Substitutions in a nanobody designed against a DUF1934 domain-containing protein

The target is a DUF1934 domain-containing protein from Staphylococcaceae.

Target sequence: MDKKETMYRINQVVDMNGERKRYEQTVTAEVLERKDRYLRYTEQLDDYEIDVVMRVGDDFIKIQRRGIINMNFHFQQGETTDTFYESPAGKHHFRINTIVLDIGEVAIEIRYELYDHNGKLGDYHYKIRKVG

Starting nanobody (the binder), numbered sequentially: QVQLQESGGGLVQAGGSLRLSCAASGSKFDIYLVGWYRQAPGKQRELVAHSFRNDEPGYADSVKGRFTISRDNAKNTVYLQMNSLKPEDTAVYYCNAQTPDFIRSEGMYWGQGTQVTVSS

Here is the predicted structure of the unmutated complex.
């Protein structure tokens, strides 16, 4: 079983409260190929590190984030899934509605909406692509 | 893009009260998880109280019954009412706002802090 380190560029667009924000980062991920593809990488959030495991299946993506913020994501085309945002301030229930899930060999695109029990919080566009 | 400004700190005798304010600008924060943290010298920042939309607020055990967080979304402002203050409440108090997000995009916003000093 070969583990390889591969660089990925992540682009995100967040549209909340009538404001659109764009983010870009480059991460080095350990990539493990089995039935599904697994990417392991670390994100820096201010003074904190967040460990990320992304599982890429044929028609779904699952993301586990651990650190000062814990969340588990399940993206599946046309489905709404439950998730919990856990931080030092507690645990909060949200729902993810996956609008577009496009899984390619070198790039993945996800468009989704985030909801709580009071309604929609925002629209999100996430793209991760292999560099090089 | 969210800027937070705390006010209301100062010197107070044990048993006294203070009310801290945190005014937000640059974005409405009514969908943000907003909280008060404090940091005493040589210690890590610790959560004091938090508020999210219409959910029940949460408190650290050390301040339950003495501190109350509230928010005024029309004024984009969060308050911390601190009653029955003790010397161990002495710290710099920080306002914090976080956007819940499934894939990390934006971190936490912090104010500059306001000093609270409780004397014996």
């Amino acid at each position: 079983m070969d583990k390889k380190e591969t660089m990925y560029r992540i682009n995100q667009v967040v549209d909340m409260n009538g404001e659109r924000k764009r983010y870009e980062q480059t991460v080095t991920a350990e990539v493990l190929e089995r039935k599904d593809r697994y990417l392991r990488y670390t994100e820096q959030l201010d003074d904190y590190e967040i460990d990320v495991v992304m599982r890429v299946g044929d028609d779904f993506i699952k993301i586990q984030r651990r650190g000062i913020i814990n969340m588990n994501f399940h993206f599946q085309q046309g489905e709404t899934t439950d998730t919990f945002y856990e931080s030092p301030a507690g645990k909060h229930h949200f729902r993810i509605n996956t609008i577009v899930l496009d899984i390619g060999e070198v790039a993945i695109e996800i468009r989704y909406e985030l909801y709580d029990h009071n309604g929609k919080l925002g629209d999100y566009h996430y793209k991760i692509r292999k560099v090089g | 893009q969210v800027q937070l400004q705390e006010s209301g700190g100062g010197l107070v005798q044990a048993g006294g009260s203070l009310r801290l304010s945190c005014a937000a600008s640059g974005s409405k924060f009514d969908i943000y998880l907003v909280g008060w943290y404090r940091q005493a010298p040589g210690k890590q920042r610790e959560l004091v109280a938090h508020s999210f939309r219409n959910d029940e607020p949460g408190y650290a055990d050390s301040v339950k019954g003495r501190f109350t967080i509230s928010r005024d979304n029309a004024k984009n402002t969060v308050y911390l009412q601190m009653n029955s203050l003790k010397p161990e409440d002495t710290a710099v108090y920080y306002c914090n706002a976080q956007t819940p997000d499934f894939i990390r995009s934006e971190g936490m916003y912090w104010g500059q802090g306001t000093q609270v000093t409780v004397s014996s």

All structures and changes in binding described here are computational predictions, not laboratory measurements.

Step 1. With p.Phe102Trp in CDR3, predicted binding holds steady. Both rings lie against target Met71, Phe73, Tyr112 and Leu114, while tryptophan exchanges target Phe94 for Phe75 and adds a backbone hydrogen bond to target Arg65. This hydrophobic pocket appears to accept a larger ring without rewarding it. The starting design remains the template, the best design so far.

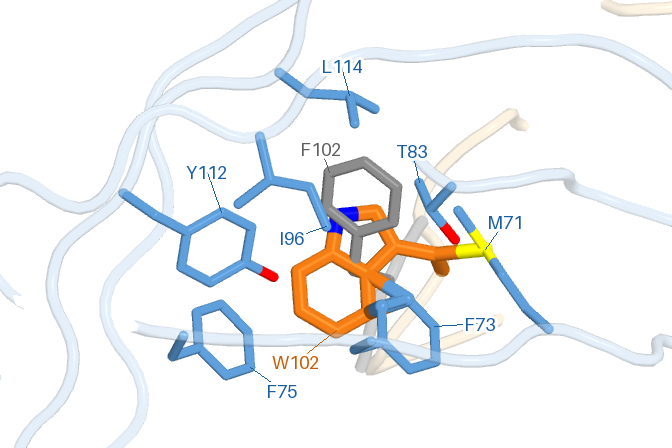
The p.Phe102Trp site, with the old side chain gray, the new one orange, and target residues including Met71, Phe73 and Tyr112 blue. Dashes in these pictures mark polar contacts in a single prediction; the description keeps to bonds found in a majority of the models.

Step 2. With p.Ser105Leu installed in CDR3, the nanobody is expected to prove an equivalent binder. Serine rests against target Tyr23, whereas leucine meets target Gln25 and Glu43. These polar neighbors probably offer a hydrophobic side chain little advantage, and serine is retained.

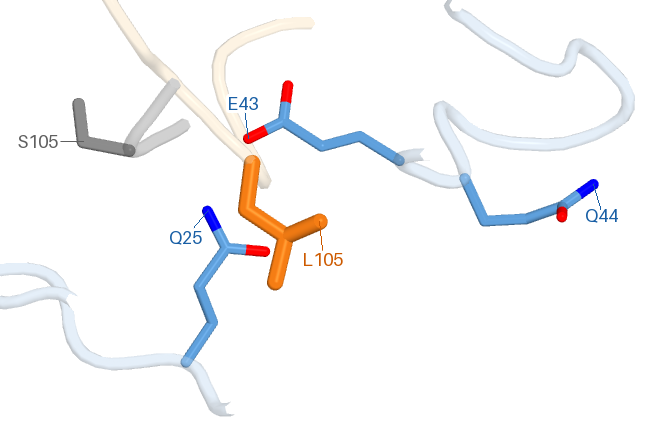
The p.Ser105Leu site near target Gln25, Glu43 and Gln44, with the old binder superimposed on the new pose.

Step 3. Modelled binding to the target, given p.Phe52Ile + p.Phe102Met, drops. In the template, Phe52 of CDR2 contacts target His92 and Phe94, and Phe102 occupies the hydrophobic pocket. The variant cannot be placed reliably, so its contacts are unknown. Losing two aromatic faces may loosen the fit, but neither substitution can be blamed individually. Both are discarded.

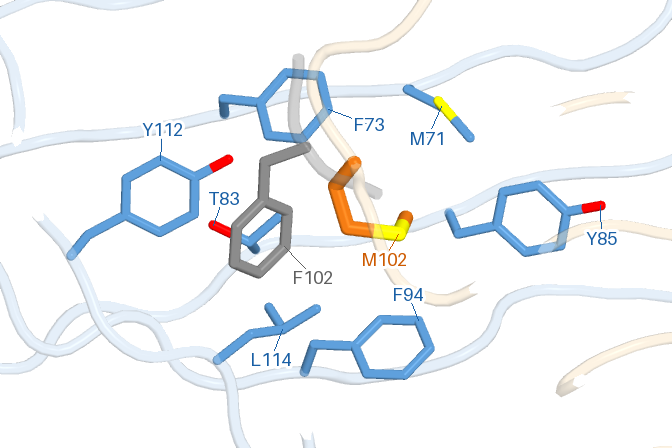
The p.Phe102Met site with target Met71, Phe73, Tyr85 and Phe94.

Step 4. With p.Gly107His in CDR3, computed binding is essentially unchanged. Glycine only grazes target Leu45 and Asp46, and histidine finds no consistent partner, suggesting that this side chain contributes little. Changes elsewhere, including a new contact between binder Tyr37 and target Ile68, bring no net benefit. The template stands.

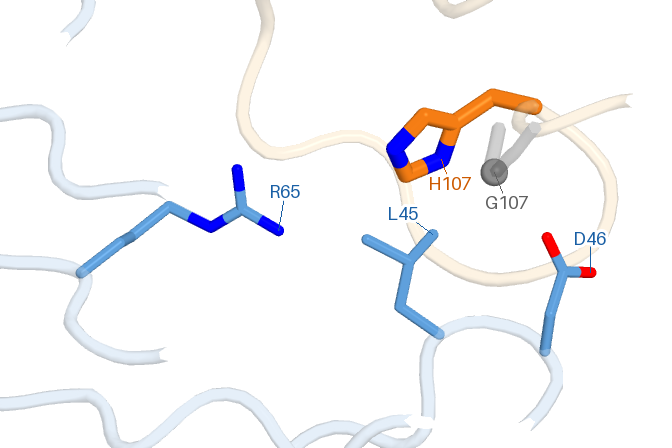
The p.Gly107His site with target Leu45, Asp46 and Arg65.

Step 5. Carrying p.His50Trp + p.Phe52Gln in CDR2, the nanobody is predicted to be an inferior binder. Template His50 hydrogen-bonds to the backbone of target Ala89, and template Phe52 leans on target His92 and Phe94. No dependable arrangement emerges for the variant. Added bulk at position 50, loss of the ring at 52, or both could be responsible, and neither substitution is kept.

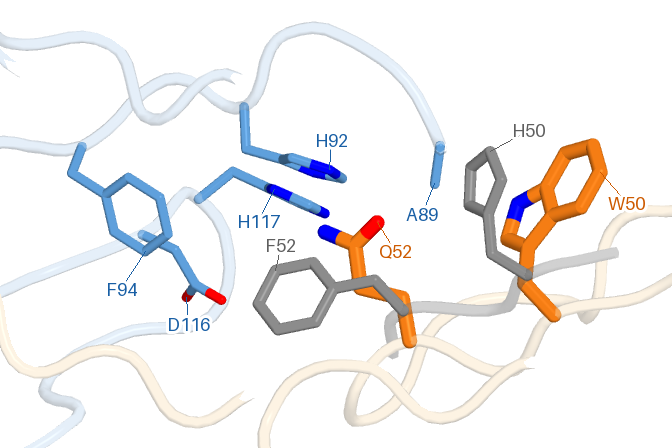
The p.His50Trp + p.Phe52Gln sites with target Ala89, His92, Phe94 and Asp116.

Step 6. Predicted binding, given p.Ile103Ser + p.Arg104Ser in CDR3, stays level. Position 103 gives up packing against target Gln12 and Tyr126, leaving only glancing contacts. At 104, an arginine that touches target Leu45 and sits near the similarly charged target Arg65 becomes a serine hydrogen-bonded to target Gln12, Gln25 and Glu43. Better polar matching may offset the lost packing. The pair is not adopted.

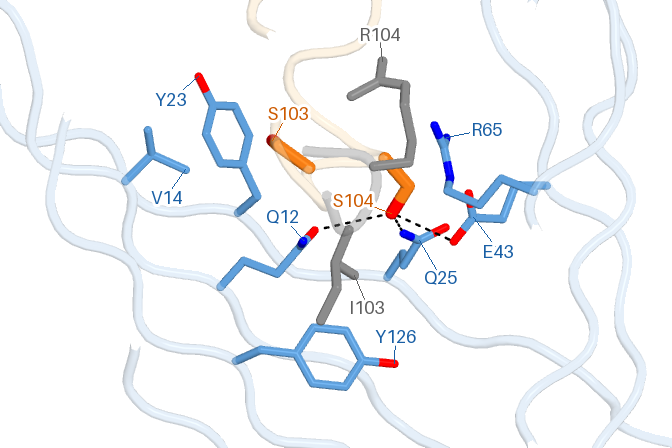
The p.Ile103Ser + p.Arg104Ser sites with target Gln12, Gln25, Glu43, Arg65 and Tyr126.

Step 7. With p.Tyr32Glu in CDR1, modelled binding weakens. Tyrosine merely brushes target Asn17 and Lys21, and the variant's position on the target is uncertain. These sparse contacts do not explain the loss. Tyrosine stays.

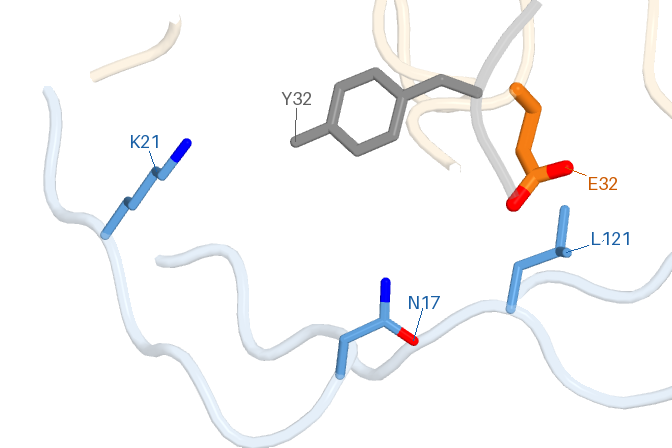
The p.Tyr32Glu site with target Asn17, Lys21 and Leu121.

Step 8. With p.Leu33Arg + p.Tyr109Phe installed, the nanobody is expected to prove a far inferior binder. In the template, Leu33 of CDR1 sits against target Ala89 and His92, while Tyr109 of CDR3 scarcely reaches target Lys21 and Tyr23. The variant has no well-defined binding mode. A long, charged side chain may fit poorly where leucine packs, although the two effects are not separated. Both substitutions are rejected.

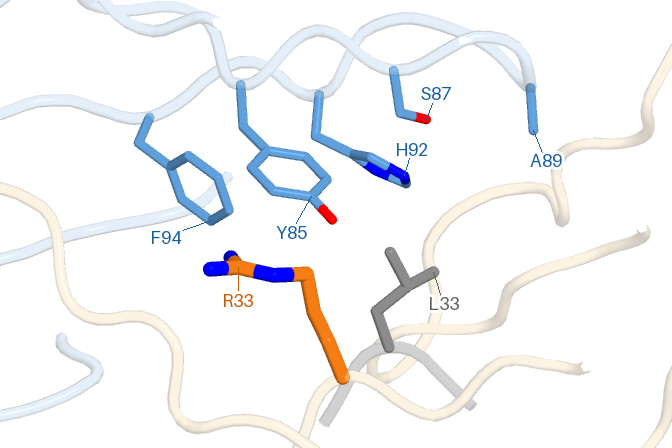
The p.Leu33Arg site with target Tyr85, Ala89, His92 and Phe94.

Step 9. Computed binding to the target, given p.Thr99Pro in CDR3, rises. Threonine makes marginal contact with target Met16 and Tyr85, whereas proline packs against that methionine. The binder shifts, and its His50 gains hydrogen bonds to target Ser87 and His92 while its Ser27 loses one to target Glu19. Proline may help both by presenting a nonpolar ring and by stiffening the loop beside binder Pro100. This variant becomes the template.

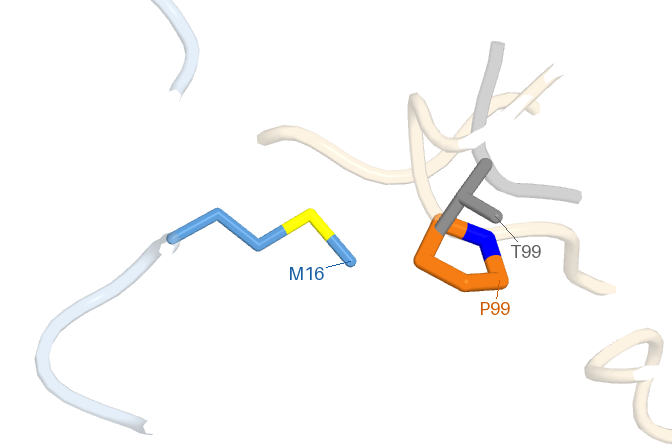
The p.Thr99Pro site with target Met16.

Step 10. With p.Ser27Thr + p.Ile103Leu, predicted binding improves. In the shifted template, Ile103 lies among target Ile63, Phe73, Phe75 and Tyr126. Leucine keeps these partners and adds target Tyr112, although a backbone hydrogen bond to target Arg65 is lost. Position 27 in CDR1 has little target contact before or after. A closer fit of leucine to the aromatic cluster is thus a plausible cause, but it is not tested alone. Both substitutions enter the template.

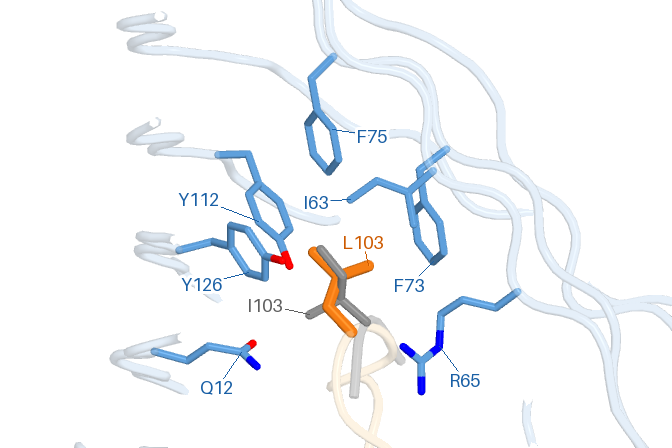
The p.Ile103Leu site with target Ile63, Phe73, Phe75, Tyr112 and Tyr126.

Step 11. Bearing p.Phe52His, the nanobody is modelled as an equivalent binder. Histidine preserves packing with target His92, Phe94 and Asp116, loses target Leu121 and adds a hydrogen bond to the aspartate. A flat ring may be what this site needs, consistent with the losses in steps 3 and 5, although each involves a second substitution. Phenylalanine is retained.

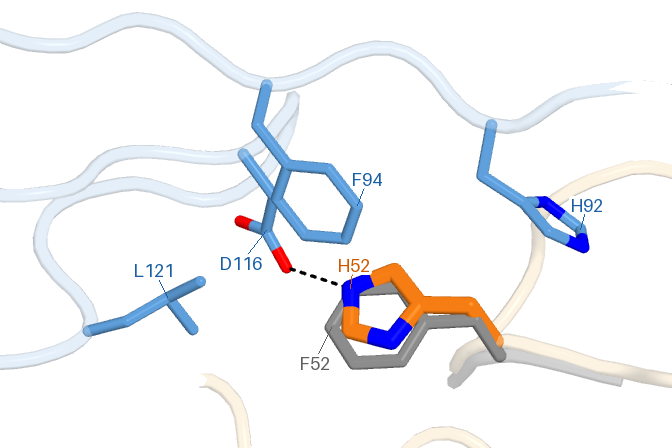
The p.Phe52His site with target His92, Phe94, Asp116 and Leu121.

Step 12. Predicted binding, given p.Phe102Leu, drops sharply. Phenylalanine contacts target Met71, Phe73, Tyr85, Phe94 and Leu114, and its backbone hydrogen-bonds to target Arg65. Leucine keeps only target Met71 and Phe73, and binder Ser105 loses hydrogen bonds to target Glu43 and Arg65. Since tryptophan is tolerated in step 1, the pocket seems to need a broad aromatic side chain beyond hydrophobicity alone. The substitution is discarded.

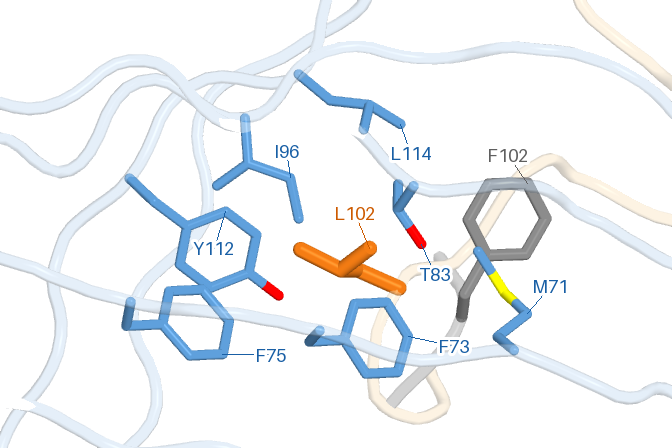
The p.Phe102Leu site with target Met71, Phe73, Tyr112 and Leu114.

Step 13. With p.Ser105Tyr, computed binding holds steady. Serine hydrogen-bonds to target Glu43 and Arg65. Tyrosine instead spreads over target Glu43, Gln44, Leu45 and Ile50 and hydrogen-bonds to that leucine's backbone. The new contacts apparently only compensate for the old ones, so the template is unchanged.

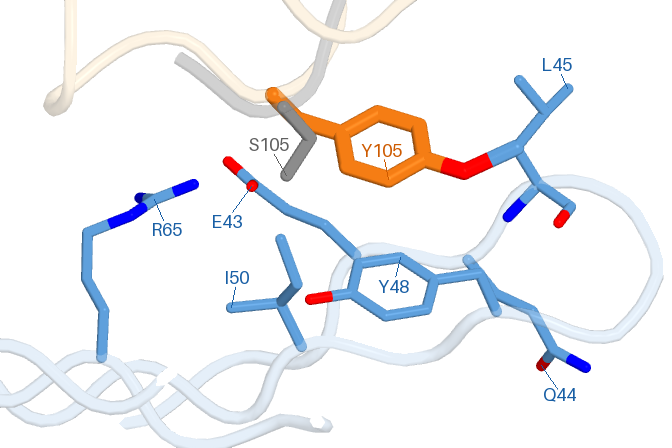
The p.Ser105Tyr site with target Glu43, Gln44, Leu45, Ile50 and Arg65.

Step 14. With p.Pro100Phe + p.Arg104Tyr installed in CDR3, the nanobody is expected to prove a poorer binder. Position 100 moves from target Met16 and Leu121 to target Tyr85 and Phe94. Position 104 keeps target Tyr23 and extends to target Glu24, Gln25 and Leu45. The binder shifts, and its Leu33 loses the two aromatic partners now touched by its Phe100. The new rings may displace useful packing, though their separate roles are unresolved. Neither is kept.

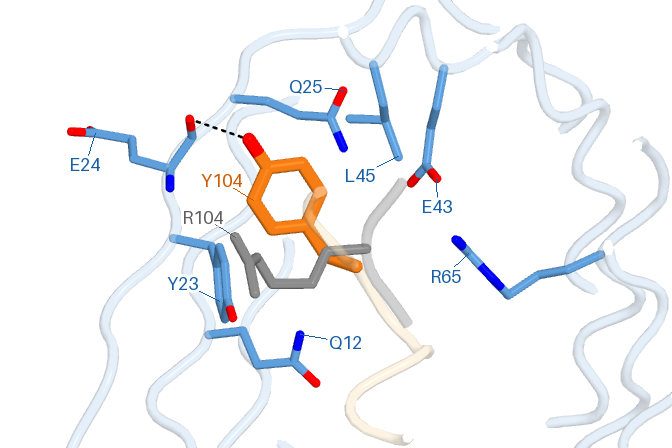
The p.Arg104Tyr site with target Gln12, Tyr23, Glu24, Gln25 and Leu45.

Step 15. Modelled binding to the target, given p.Asn54Glu in CDR2, stays level. Both side chains hydrogen-bond to Asn118 in a target loop, so the extra length and charge appear to add nothing. The template keeps asparagine.

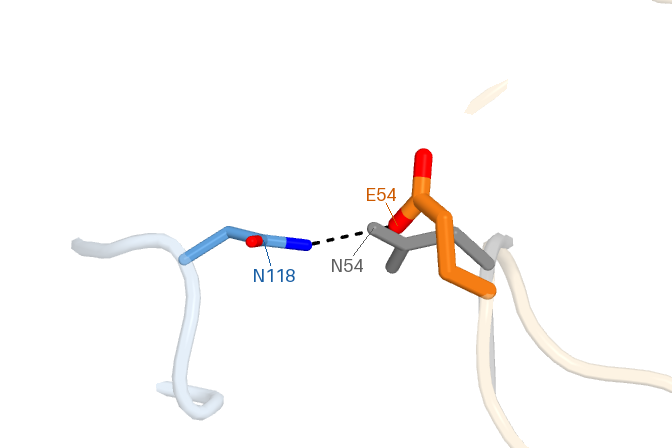
The p.Asn54Glu site with target Asn118.

Step 16. With p.Arg104Glu, predicted binding remains about the same. Glutamate lies against target Tyr23, as arginine does, and adds a hydrogen bond to target Gln12. Tolerance of this reversal suggests that a positive charge is dispensable here. The substitution is not carried forward.

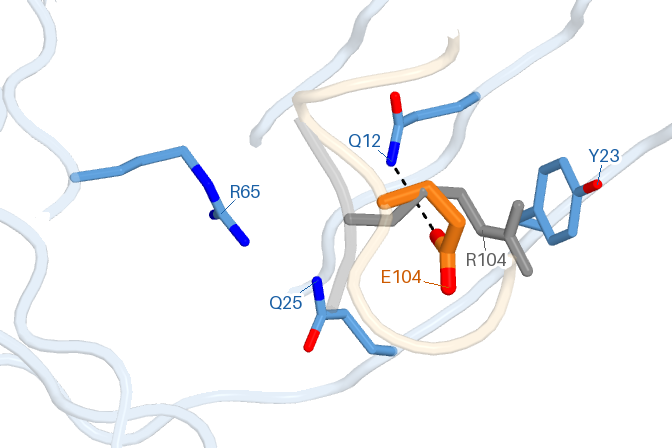
The p.Arg104Glu site with target Gln12, Tyr23, Gln25 and Arg65.

Step 17. With p.Arg104Asn in place, the nanobody is predicted to be a superior binder. Asparagine retains arginine's contact with target Tyr23 and adds both packing and a hydrogen bond with target Gln12. Binder Glu106 regains target Tyr23, while binder Ser105 loses its bond to target Arg65. Because glutamate also bonds to target Gln12 without benefit, the advantage may lie in the snug fit of a short, neutral amide. This variant becomes the template.

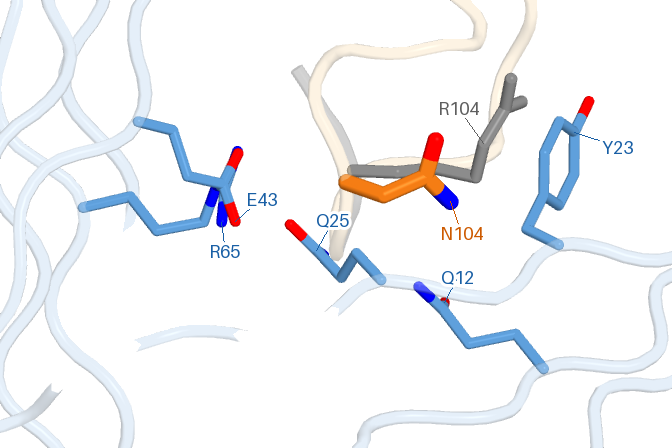
The p.Arg104Asn site with target Gln12, Tyr23, Gln25 and Glu43.

Step 18. Computed binding, given p.Ile31Asn in CDR1, drops. Asparagine keeps isoleucine's contacts with target Met16 and Asn17, hydrogen-bonds to the latter and reaches target Leu121. CDR1 gains further hydrogen bonds, but binder Asn54 and Pro100 lose theirs to target Asn118 and Tyr124, respectively. A nonpolar side chain may better suit the methionine and keep the other loops seated. Isoleucine is retained.

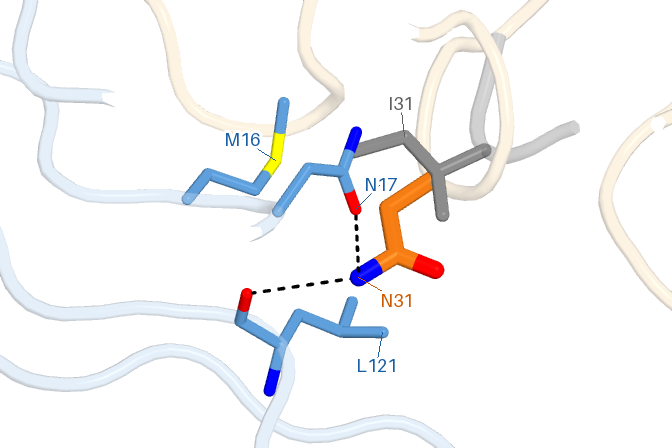
The p.Ile31Asn site with target Met16, Asn17 and Leu121.

The best design overall carries p.Ser27Thr + p.Thr99Pro + p.Ile103Leu + p.Arg104Asn. It is predicted to bind far better than the starting nanobody, and its interface is modelled with confidence.

Final sequence: QVQLQESGGGLVQAGGSLRLSCAASGTKFDIYLVGWYRQAPGKQRELVAHSFRNDEPGYADSVKGRFTISRDNAKNTVYLQMNSLKPEDTAVYYCNAQPPDFLNSEGMYWGQGTQVTVSS

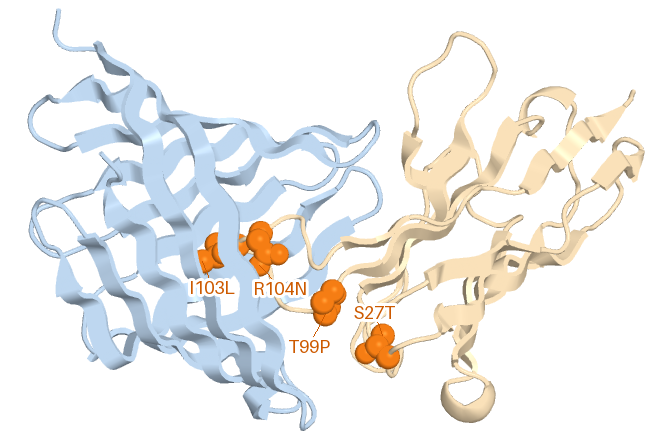
The final complex, with the target pale blue, the binder pale orange and the side chains that differ from the start as orange spheres.

Against this target, the predictions favor a CDR3 that fits the hydrophobic residues of the target's strands. Binder position 102 calls for a large aromatic ring against target Met71, Phe73 and Leu114, and leucine at 103 suits the adjoining cluster of target Ile63, Phe75, Tyr112 and Tyr126. Binder prolines 99 and 100, together with Ile31, cover target Met16. At the polar edge, a short neutral amide is preferred at binder position 104, beside target Gln12 and Tyr23.

The models also favor a second patch around target Tyr85, His92 and Phe94, served by the binder's nonpolar Leu33, hydrogen-bonding His50 and a flat ring at 52. Nearby, binder Arg53 forms a salt bridge with target Asp116. Binder positions 54, 105 and 107 tolerate the replacements tried, without gain.

The predictions disfavor leucine at binder position 102, asparagine at 31 and glutamate at 32. On the evidence of paired substitutions only, they also caution against arginine at 33, bulky rings at 50 or 100 and loss of the ring at 52. Extra hydrogen bonds or larger side chains do not reliably improve predicted binding, especially when existing contacts are given up for them.